Designing a small binder for a Cro/CI family regulator

A tryptophan ends the chain of our target, a bacterial Cro/CI family transcriptional regulator, and offers a binder both a broad aromatic ring and backbone atoms for hydrogen bonding.

Target sequence: METLGGKLRALRLAKNLTLQQVAKQAHCTAAHLSQIENDKASPSIATLKKIAAVLEARIVDFFDDETDEDPVVLDPSQWVRVSLPRWKADIKQMVRMVKHRHMQPFYTVIQPGGGAKEDYHHVGEEFGLVLEGELTLRLGDNVYQVPAGSSFYYSSTQPHAWTNEAKQPCRLVWVVTPPSW

Starting minibinder, 92 residues: MDIEELAKEALKMSDEDAKDLLLDFLKEEKKENKKEVSDGTLEDGADIILQFIKDGRSEKQLVSMLKAVKEHFHKDPLDFINLFIFFKVLFQ

In silico complex, binder last:
Amino acid sequence: METLGGKLRALRLAKNLTLQQVAKQAHCTAAHLSQIENDKASPSIATLKKIAAVLEARIVDFFDDETDEDPVVLDPSQWVRVSLPRWKADIKQMVRMVKHRHMQPFYTVIQPGGGAKEDYHHVGEEFGLVLEGELTLRLGDNVYQVPAGSSFYYSSTQPHAWTNEAKQPCRLVWVVTPPSW
Amino acid sequence: MDIEELAKEALKMSDEDAKDLLLDFLKEEKKENKKEVSDGTLEDGADIILQFIKDGRSEKQLVSMLKAVKEHFHKDPLDFINLFIFFKVLFQ
């Protein structure tokens, strides 16, 4: 998804266009477009311009990792929300994009009895602060209670899970580095 | 059922039926890729795709997401949240 080919494929799929439809309008073969999308061929500038035009994009859009439209300050209505009903949790990413960033920040609400249903581990570190309620944090064989006002920090390489075993919602901010969510 | 038909049917169904259909799709992808993915994780994926549908997406947008899910699944099947966030930003 982060290569030129991956970006072109994502845009083509988003517009529900086939390889043949884009190739015909861009005056190249579907085979050549497929190779470009799979990073097996590098298009000429002329070919890339034609493909980008069909996809209603500019060449610069494929090489600009940060746009003028990525504000430093985001209103909560701009956060990217994901609801996890099985976890009884709402997870909101507090930045629009994490590409080329080292931190992936979240605001999360966990209802009573909720939390991660499986232990996870991945490369990196996690930091968080409980704003309201309390969080039960499991790291390997150890269990920690994190009350409101307390922070936590751990290596993500350990199996870890978090739950809300209290009767009130738990609200927290947490950051994953590098982005792995 | 191919992805275009899956998208068309999922948009017409109740949430419960659409989730079952999406879960069947993900189970087939798990089988094809022979990855160790829990049934709970597949259910989480179906819930995330259902949220994409409930955001009022067109059939074409859903087809695009389902194709990307198929492609991404064999690379990193635990990353449904990241894929959902990507498409939500893309189609906002």
């Amino acid at each position: 998804m982060e290569t030129l080919g991956g970006k072109l494929r994502a845009l083509r799929l988003a517009k529900n266009l086939t390889l043949q439809q884009v190739a015909k309008q861009a005056h190249c073969t579907a085979a050549h477009l497929s190779q470009i999308e799979n990073d097996k061929a590098s298009p000429s500038i002329a070919t890339l311009k034609k493909i980008a035009a069909v996809l209603e994009a500019r060449i610069v859009d494929f090489f600009d990792d940060e746009t003028d439209e990525d504000p430093v300050v985001l209103d909560p209505s701009q956060w990217v929300r994901v609801s996890l009903p099985r976890w009884k949790a709402d997870i909101k990413q507090m930045v629009r994009m994490v590409k080329h960033r080292h931190m992936q920040p979240f605001y999360t609400v966990i209802q009573p009895g909720g939390g991660a249903k499986e232990d996870y581990h991945h490369v990196g570190e996690e930091f968080g602060l409980v704003l309201e309620g309390e969080l039960t944090l499991r790291l390997g064989d150890n269990v920690y209670q994190v009350p409101a006002g307390s922070s936590f920090y751990y290596s993500s390489t350990q199996p870890h899970a978090w739950t809300n075993e209290a009767k009130q919602p738990c609200r927290l901010v947490w950051v994953v580095t590098p982005p792995s969510w | 059922m191919d992805i275009e038909e899956l998208a068309k049917e999922a948009l017409k169904m109740s949430d419960e039926d659409a989730k079952d259909l999406l879960l069947d799709f993900l189970k087939e992808e798990k089988k094809e890729n022979k990855k160790e993915v829990s049934d709970g994780t597949l259910e989480d994926g179906a819930d995330i795709i259902l949220q994409f549908i409930k955001d009022g997406r067109s059939e074409k947008q859903l087809v695009s997401m389902l194709k990307a899910v198929k492609e991404h699944f064999h690379k990193d099947p635990l990353d449904f949240i990241n894929l959902f966030i990507f498409f939500k930003v893309l189609f906002q």

Structures and outcomes alike are computed rather than measured, with each swap's effect inferred from a predicted interface. Every design modifies the best binder so far, called the current lead, and swapped residues always belong to the binder.

1. We first swap isoleucine 81 to alanine in helix 5, where the isoleucine rests against target Val82, Leu84 and Trp181. This design is predicted to bind far less well than the starting binder. No reliable placement on the target emerges, suggesting that a methyl group cannot fill this hydrophobic space.

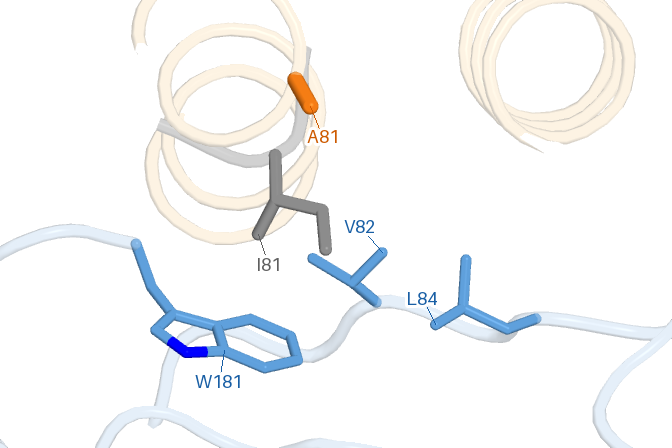
Isoleucine 81 to alanine, with the old side chain gray, the new one orange, and target Val82, Leu84 and Trp181 blue. Only one of the repeated predictions is pictured each time, with dashes for its possible hydrogen bonds; the text follows the consensus of the predictions, so the two can differ.

2. This design changes glutamate 43 to tyrosine, aspartate 44 to glutamate, valine 89 to phenylalanine and leucine 90 to isoleucine. Asp44 forms a salt bridge with target Arg86 and a hydrogen bond with Trp87, Val89 meets target Met97, and the other two only graze the surface. Probably, these swaps leave the binder holding much less tightly. The model finds no dependable complex, and no single swap can be blamed.

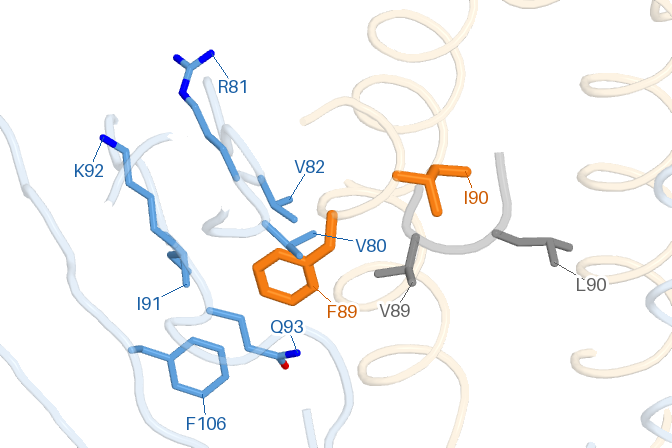
Valine 89 to phenylalanine and leucine 90 to isoleucine, with target Val80, Val82 and Gln93.

3. Next we swap aspartate 76 to asparagine, at a loop position without lasting target contact. The complex is likely tighter, and this becomes the current lead. The binder shifts: Asn76 meets target Tyr120, Leu78 reaches target Phe106 and Val176, and Asn82 hydrogen bonds to target Gln104, while Ile81 leaves target Trp181. Removing the charge may make this loop easier to bury.

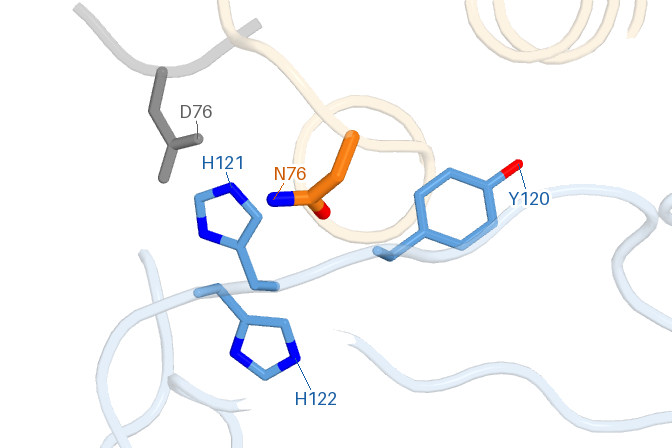
Aspartate 76 to asparagine, with target Tyr120, His121 and His122.

4. We change glutamine 51 to arginine and lysine 88 to glycine. The old residues hydrogen bond to the backbone of a target strand, at Ser83 and Arg81 respectively. In prediction, this design falls far short of the current lead. It has no convincing bound arrangement, perhaps because both strand attachments are disturbed or because glycine destabilizes helix 5.

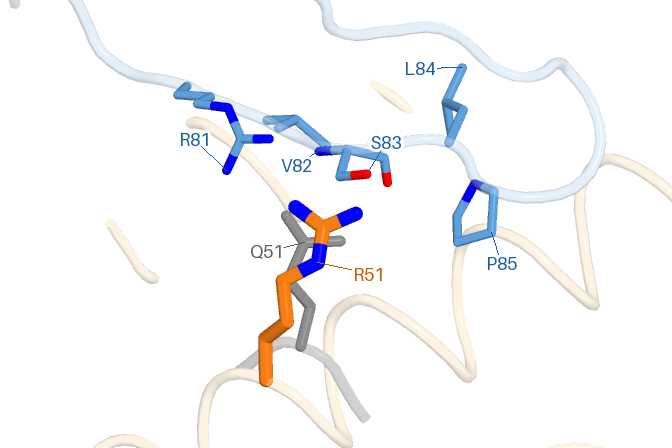
Glutamine 51 to arginine, with target Arg81 through Pro85.

5. Here we swap glutamine 51 to asparagine and phenylalanine 86 to glutamine. Gln51 engages target Ser83, while Phe86 nestles among target Ile45, Ile59, Phe63 and Trp181. The pair probably loosens binding. In a shifted complex, Asn51 keeps the backbone hydrogen bond, but Gln86 retains only target Trp181. A polar amide plausibly suits this hydrophobic patch poorly, though either swap could contribute.

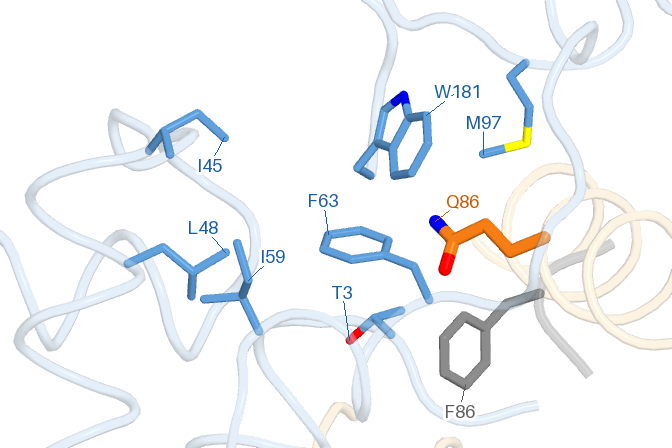
Phenylalanine 86 to glutamine, with target Ile45, Ile59, Phe63 and Trp181.

6. This design takes serine 38 to alanine, asparagine 76 to aspartate, phenylalanine 86 to isoleucine and leucine 90 to phenylalanine. On the target, the old residues touch Glu118, Tyr120, the hydrophobic patch and Phe63, respectively. The complex is likely much looser than with the current lead. Its geometry is uncertain; undoing the Asn76 swap may explain part of the loss.

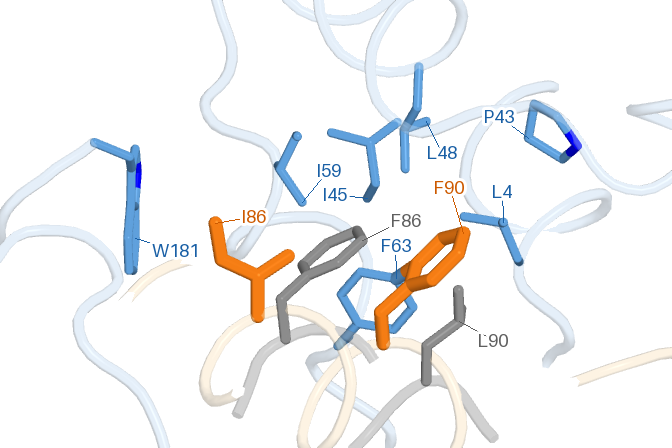
Phenylalanine 86 to isoleucine and leucine 90 to phenylalanine, with target Ile45, Phe63 and Trp181.

7. We swap aspartate 44 to tryptophan, alanine 68 to tyrosine, histidine 72 to tryptophan and asparagine 76 to methionine. Asp44 pairs with target Arg86 and Trp87, Ala68 and His72 touch target Ile45 from helix 4, and Asn76 meets target Tyr120. This binder is predicted to underperform the current lead by a wide margin. It cannot be placed reliably, possibly because it sacrifices a salt bridge and adds considerable bulk.

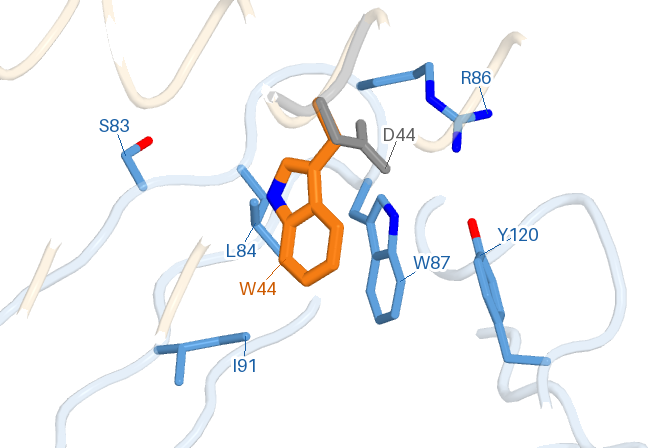
Aspartate 44 to tryptophan, with target Arg86 and Trp87.

8. Now we change lysine 60 to glutamate, glutamate 71 to leucine, phenylalanine 73 to glycine and asparagine 82 to aspartate. Lys60 and Phe73 lack steady partners, Glu71 contacts target Ala46, and Asn82 engages target Gln104, Ser180 and Trp181. Probably, the binder now holds more tightly, and all four swaps carry forward. Leu71 lies against target Ile45 and Leu48, while Asp82 adds a hydrogen bond to the backbone of target Trp181. Either gain could explain the result.

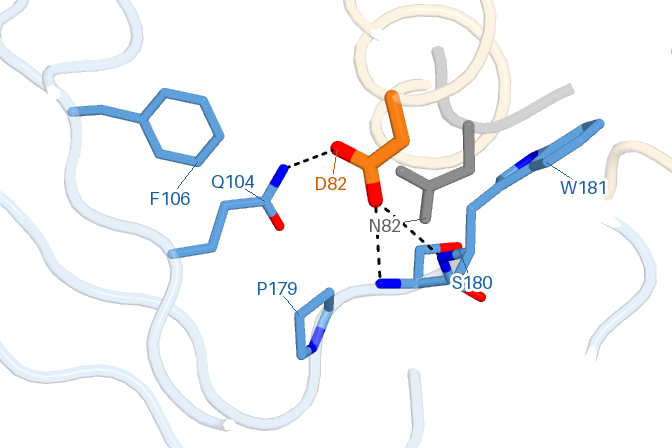
Asparagine 82 to aspartate, with target Gln104, Ser180 and Trp181.

9. In helix 5 we swap leucine 83 to isoleucine and phenylalanine 86 to tyrosine. Leu83 touches target Trp181, and Phe86 now sits against target Val60, Phe63 and Asp64. The resulting complex is likely tighter, making this the current lead. Ile83 keeps its partner, while Tyr86 contacts target Val60, Phe63, Met97 and Trp181 and hydrogen bonds to the backbone of Phe63 and Asp64. Its hydroxyl seems to add a polar anchor while preserving aromatic packing, although Ile83 may also help.

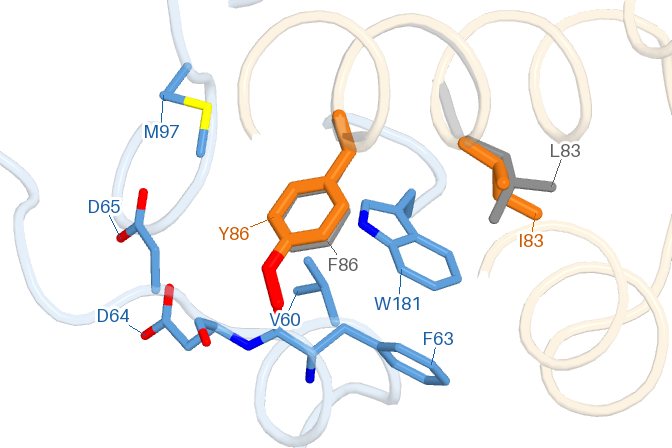
Leucine 83 to isoleucine and phenylalanine 86 to tyrosine, with target Val60, Phe63, Asp64 and Trp181.

10. This design changes aspartate 82 to serine, isoleucine 83 to phenylalanine, tyrosine 86 to histidine and lysine 88 to glutamine. The first three gather around target Trp181, while Lys88 meets target Val80 and Arg81. Modelled binding falls far below that of the current lead. The binder shifts, Ser82 loses target Gln104 and Ser180, and Phe83 and His86 touch only target Val60. Gln88 preserves the lysine's contacts, so the cause more plausibly lies among the other swaps.

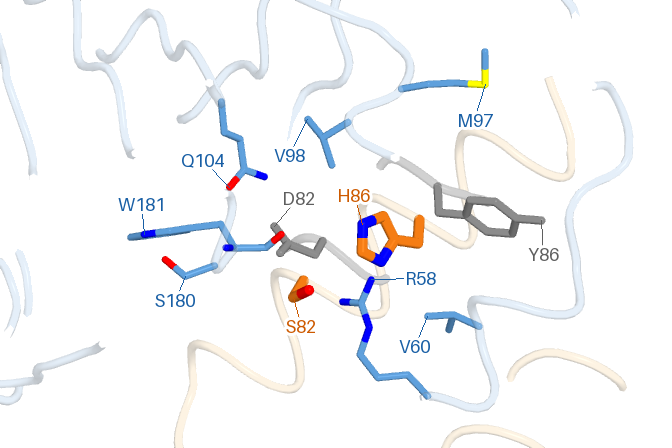
Aspartate 82 to serine and tyrosine 86 to histidine, with target Val60, Gln104 and Trp181.

11. We swap aspartate 44 to isoleucine, alanine 68 to glycine, proline 77 to valine and aspartate 82 to glycine. Asp44 and Pro77 both contact target Trp87, while Ala68 and Asp82 both contact target Trp181. These swaps probably weaken binding greatly. No trustworthy complex appears, perhaps because two polar anchors vanish and the glycines loosen their helices.

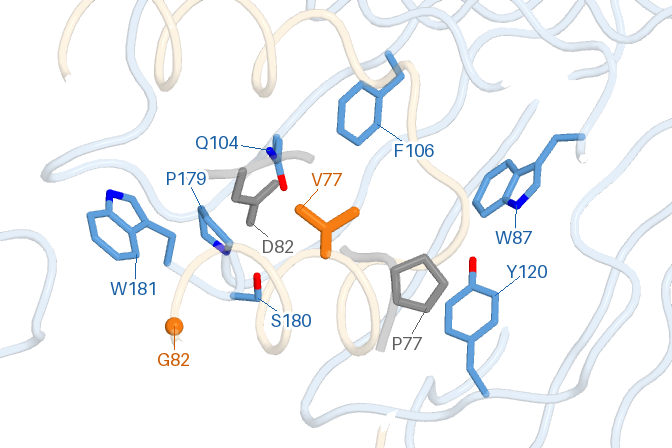
Proline 77 to valine and aspartate 82 to glycine, with target Trp87, Gln104, Tyr120 and Trp181.

12. Here the swap is methionine 13 to leucine, in a loop with no regular target partner. The complex is likely about as tight as with the current lead, which stays in place. Leu13 also has no steady partner, and a new hydrogen bond from binder Asn76 to the backbone of target His121 brings no evident benefit.

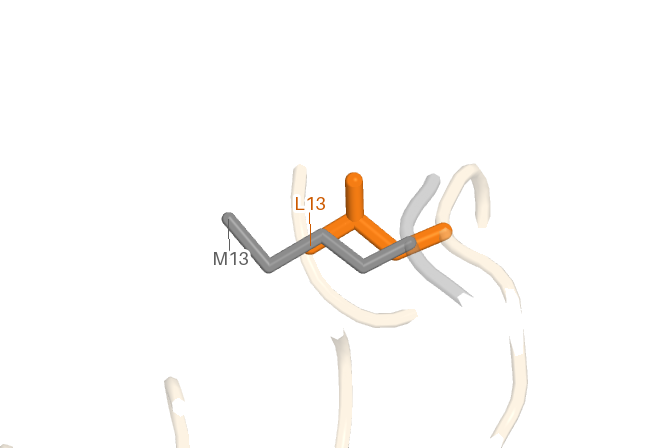
Methionine 13 to leucine, with no target residue close enough to draw.

13. We now swap aspartate 82 to serine alone. The aspartate hydrogen bonds to target Gln104 and the backbone of Ser180 and Trp181. This design is expected to bind far less well than the current lead. Ser82 keeps only the bond to target Trp181, the binder shifts, and helix 4 loses contacts with target Ile45 and Trp181. Serine is presumably too short to span the partners that aspartate or asparagine can reach.

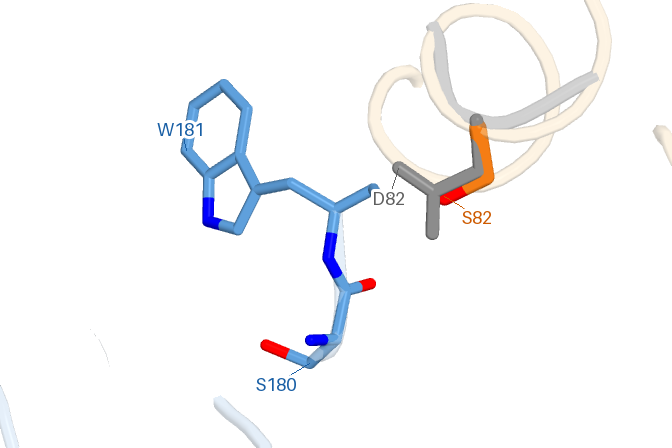
Aspartate 82 to serine, with target Ser180 and Trp181.

14. In helix 2 we change glutamate 29 to leucine and lysine 31 to glutamate; neither old residue consistently touches the target. Probably, the pair leaves binding much weaker. The new residues also stay clear of the interface. Binder Ala68, Lys70 and His72 lose contacts while Phe87 gains target Trp181, but the contacts do not explain how these swaps act.

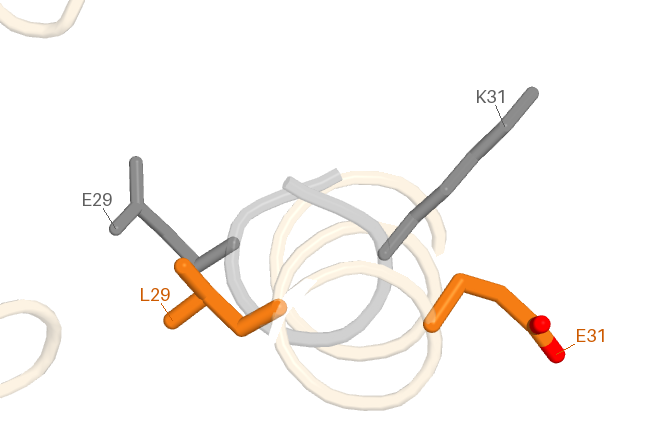
Glutamate 29 to leucine and lysine 31 to glutamate, with no target residue nearby.

15. This design takes isoleucine 48 to arginine and isoleucine 85 to leucine. Ile48 covers target Val82 and Leu84, and Ile85 covers target Val80, Val82 and Gln93. The complex is likely far looser than with the current lead. The model settles on no clear placement. Burying a charge against this hydrophobic strand may be costly, as may leucine's different branching.

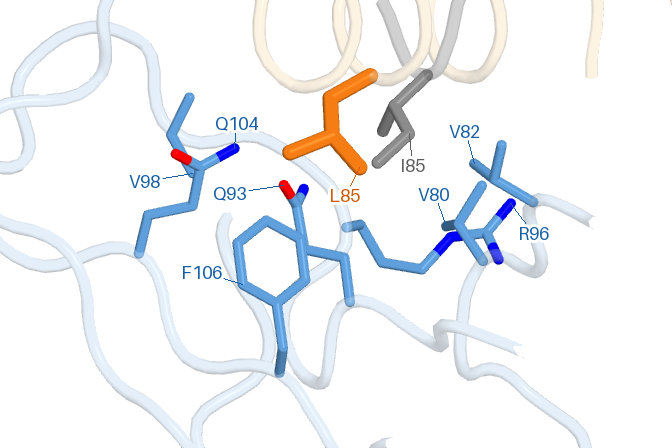
Isoleucine 85 to leucine, with target Val80, Val82 and Gln93.

16. In the loops we swap lysine 35 to leucine and histidine 74 to proline. Lys35 lies near the like charge of target Lys49, and His74 has no lasting contact. This binder is predicted to outperform the current lead and replaces it. Neither new residue holds the target directly, but binder Asn76 bonds to the backbone of target His121, and Leu78 trades target Tyr120 for Phe106. Reduced repulsion or a stiffer loop could be responsible, even though binder Asp44 now approaches negatively charged target Glu118.

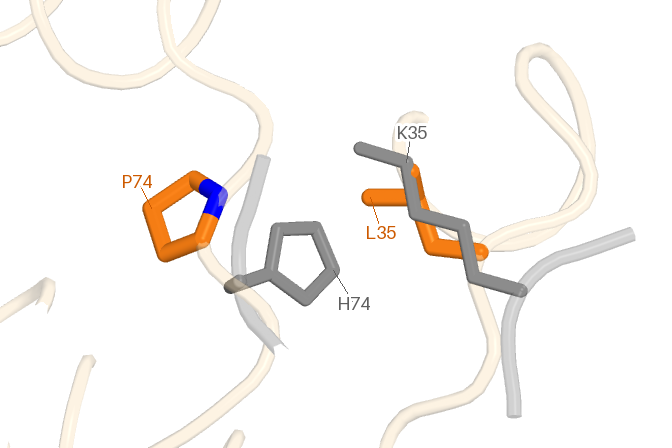
Lysine 35 to leucine and histidine 74 to proline, with no target residue in view.

Design 16 is the best overall, with predicted binding far stronger than at the start. It combines the swaps from designs 3, 8, 9 and 16.

Final sequence: MDIEELAKEALKMSDEDAKDLLLDFLKEEKKENKLEVSDGTLEDGADIILQFIKDGRSEEQLVSMLKAVKLHGPKNPLDFIDIFIYFKVLFQ

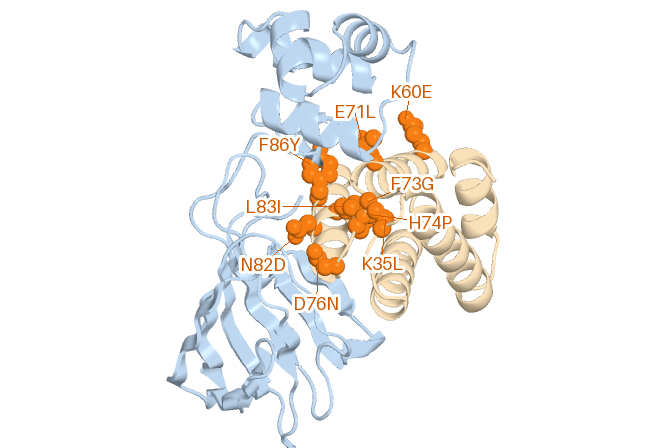
The final complex, with the target pale blue, the binder pale orange and side chains that differ from the start as orange spheres.

What does this target want? The predictions favor an interface centered on binder helix 5. Sizeable hydrophobic side chains at binder positions 81 and 85, joined by 48 from helix 3, cover the target strand bearing Val80, Val82 and Leu84. Binder Asp82 links target Gln104 to the chain's end, while Tyr86 supplies a ring against target Phe63 and Trp181 and a hydroxyl for the nearby backbone.

Around this core, the favored binder has neutral Asn76 beside target Tyr120, hydrophobic Leu71 against target Leu48 and Ile59, acidic Asp44 facing target Arg86, and Gln51 and Lys88 hydrogen bonding to the strand's backbone. Single swaps support the choices at 76, 81 and 82; the others rest on contacts and combined swaps. The predictions disfavor shrinking 81 or 82 and, less certainly, placing charged or small polar groups on the hydrophobic patches or glycine in the contacting helices. They also advise care beyond the interface, where swaps can still sharply reduce computed binding.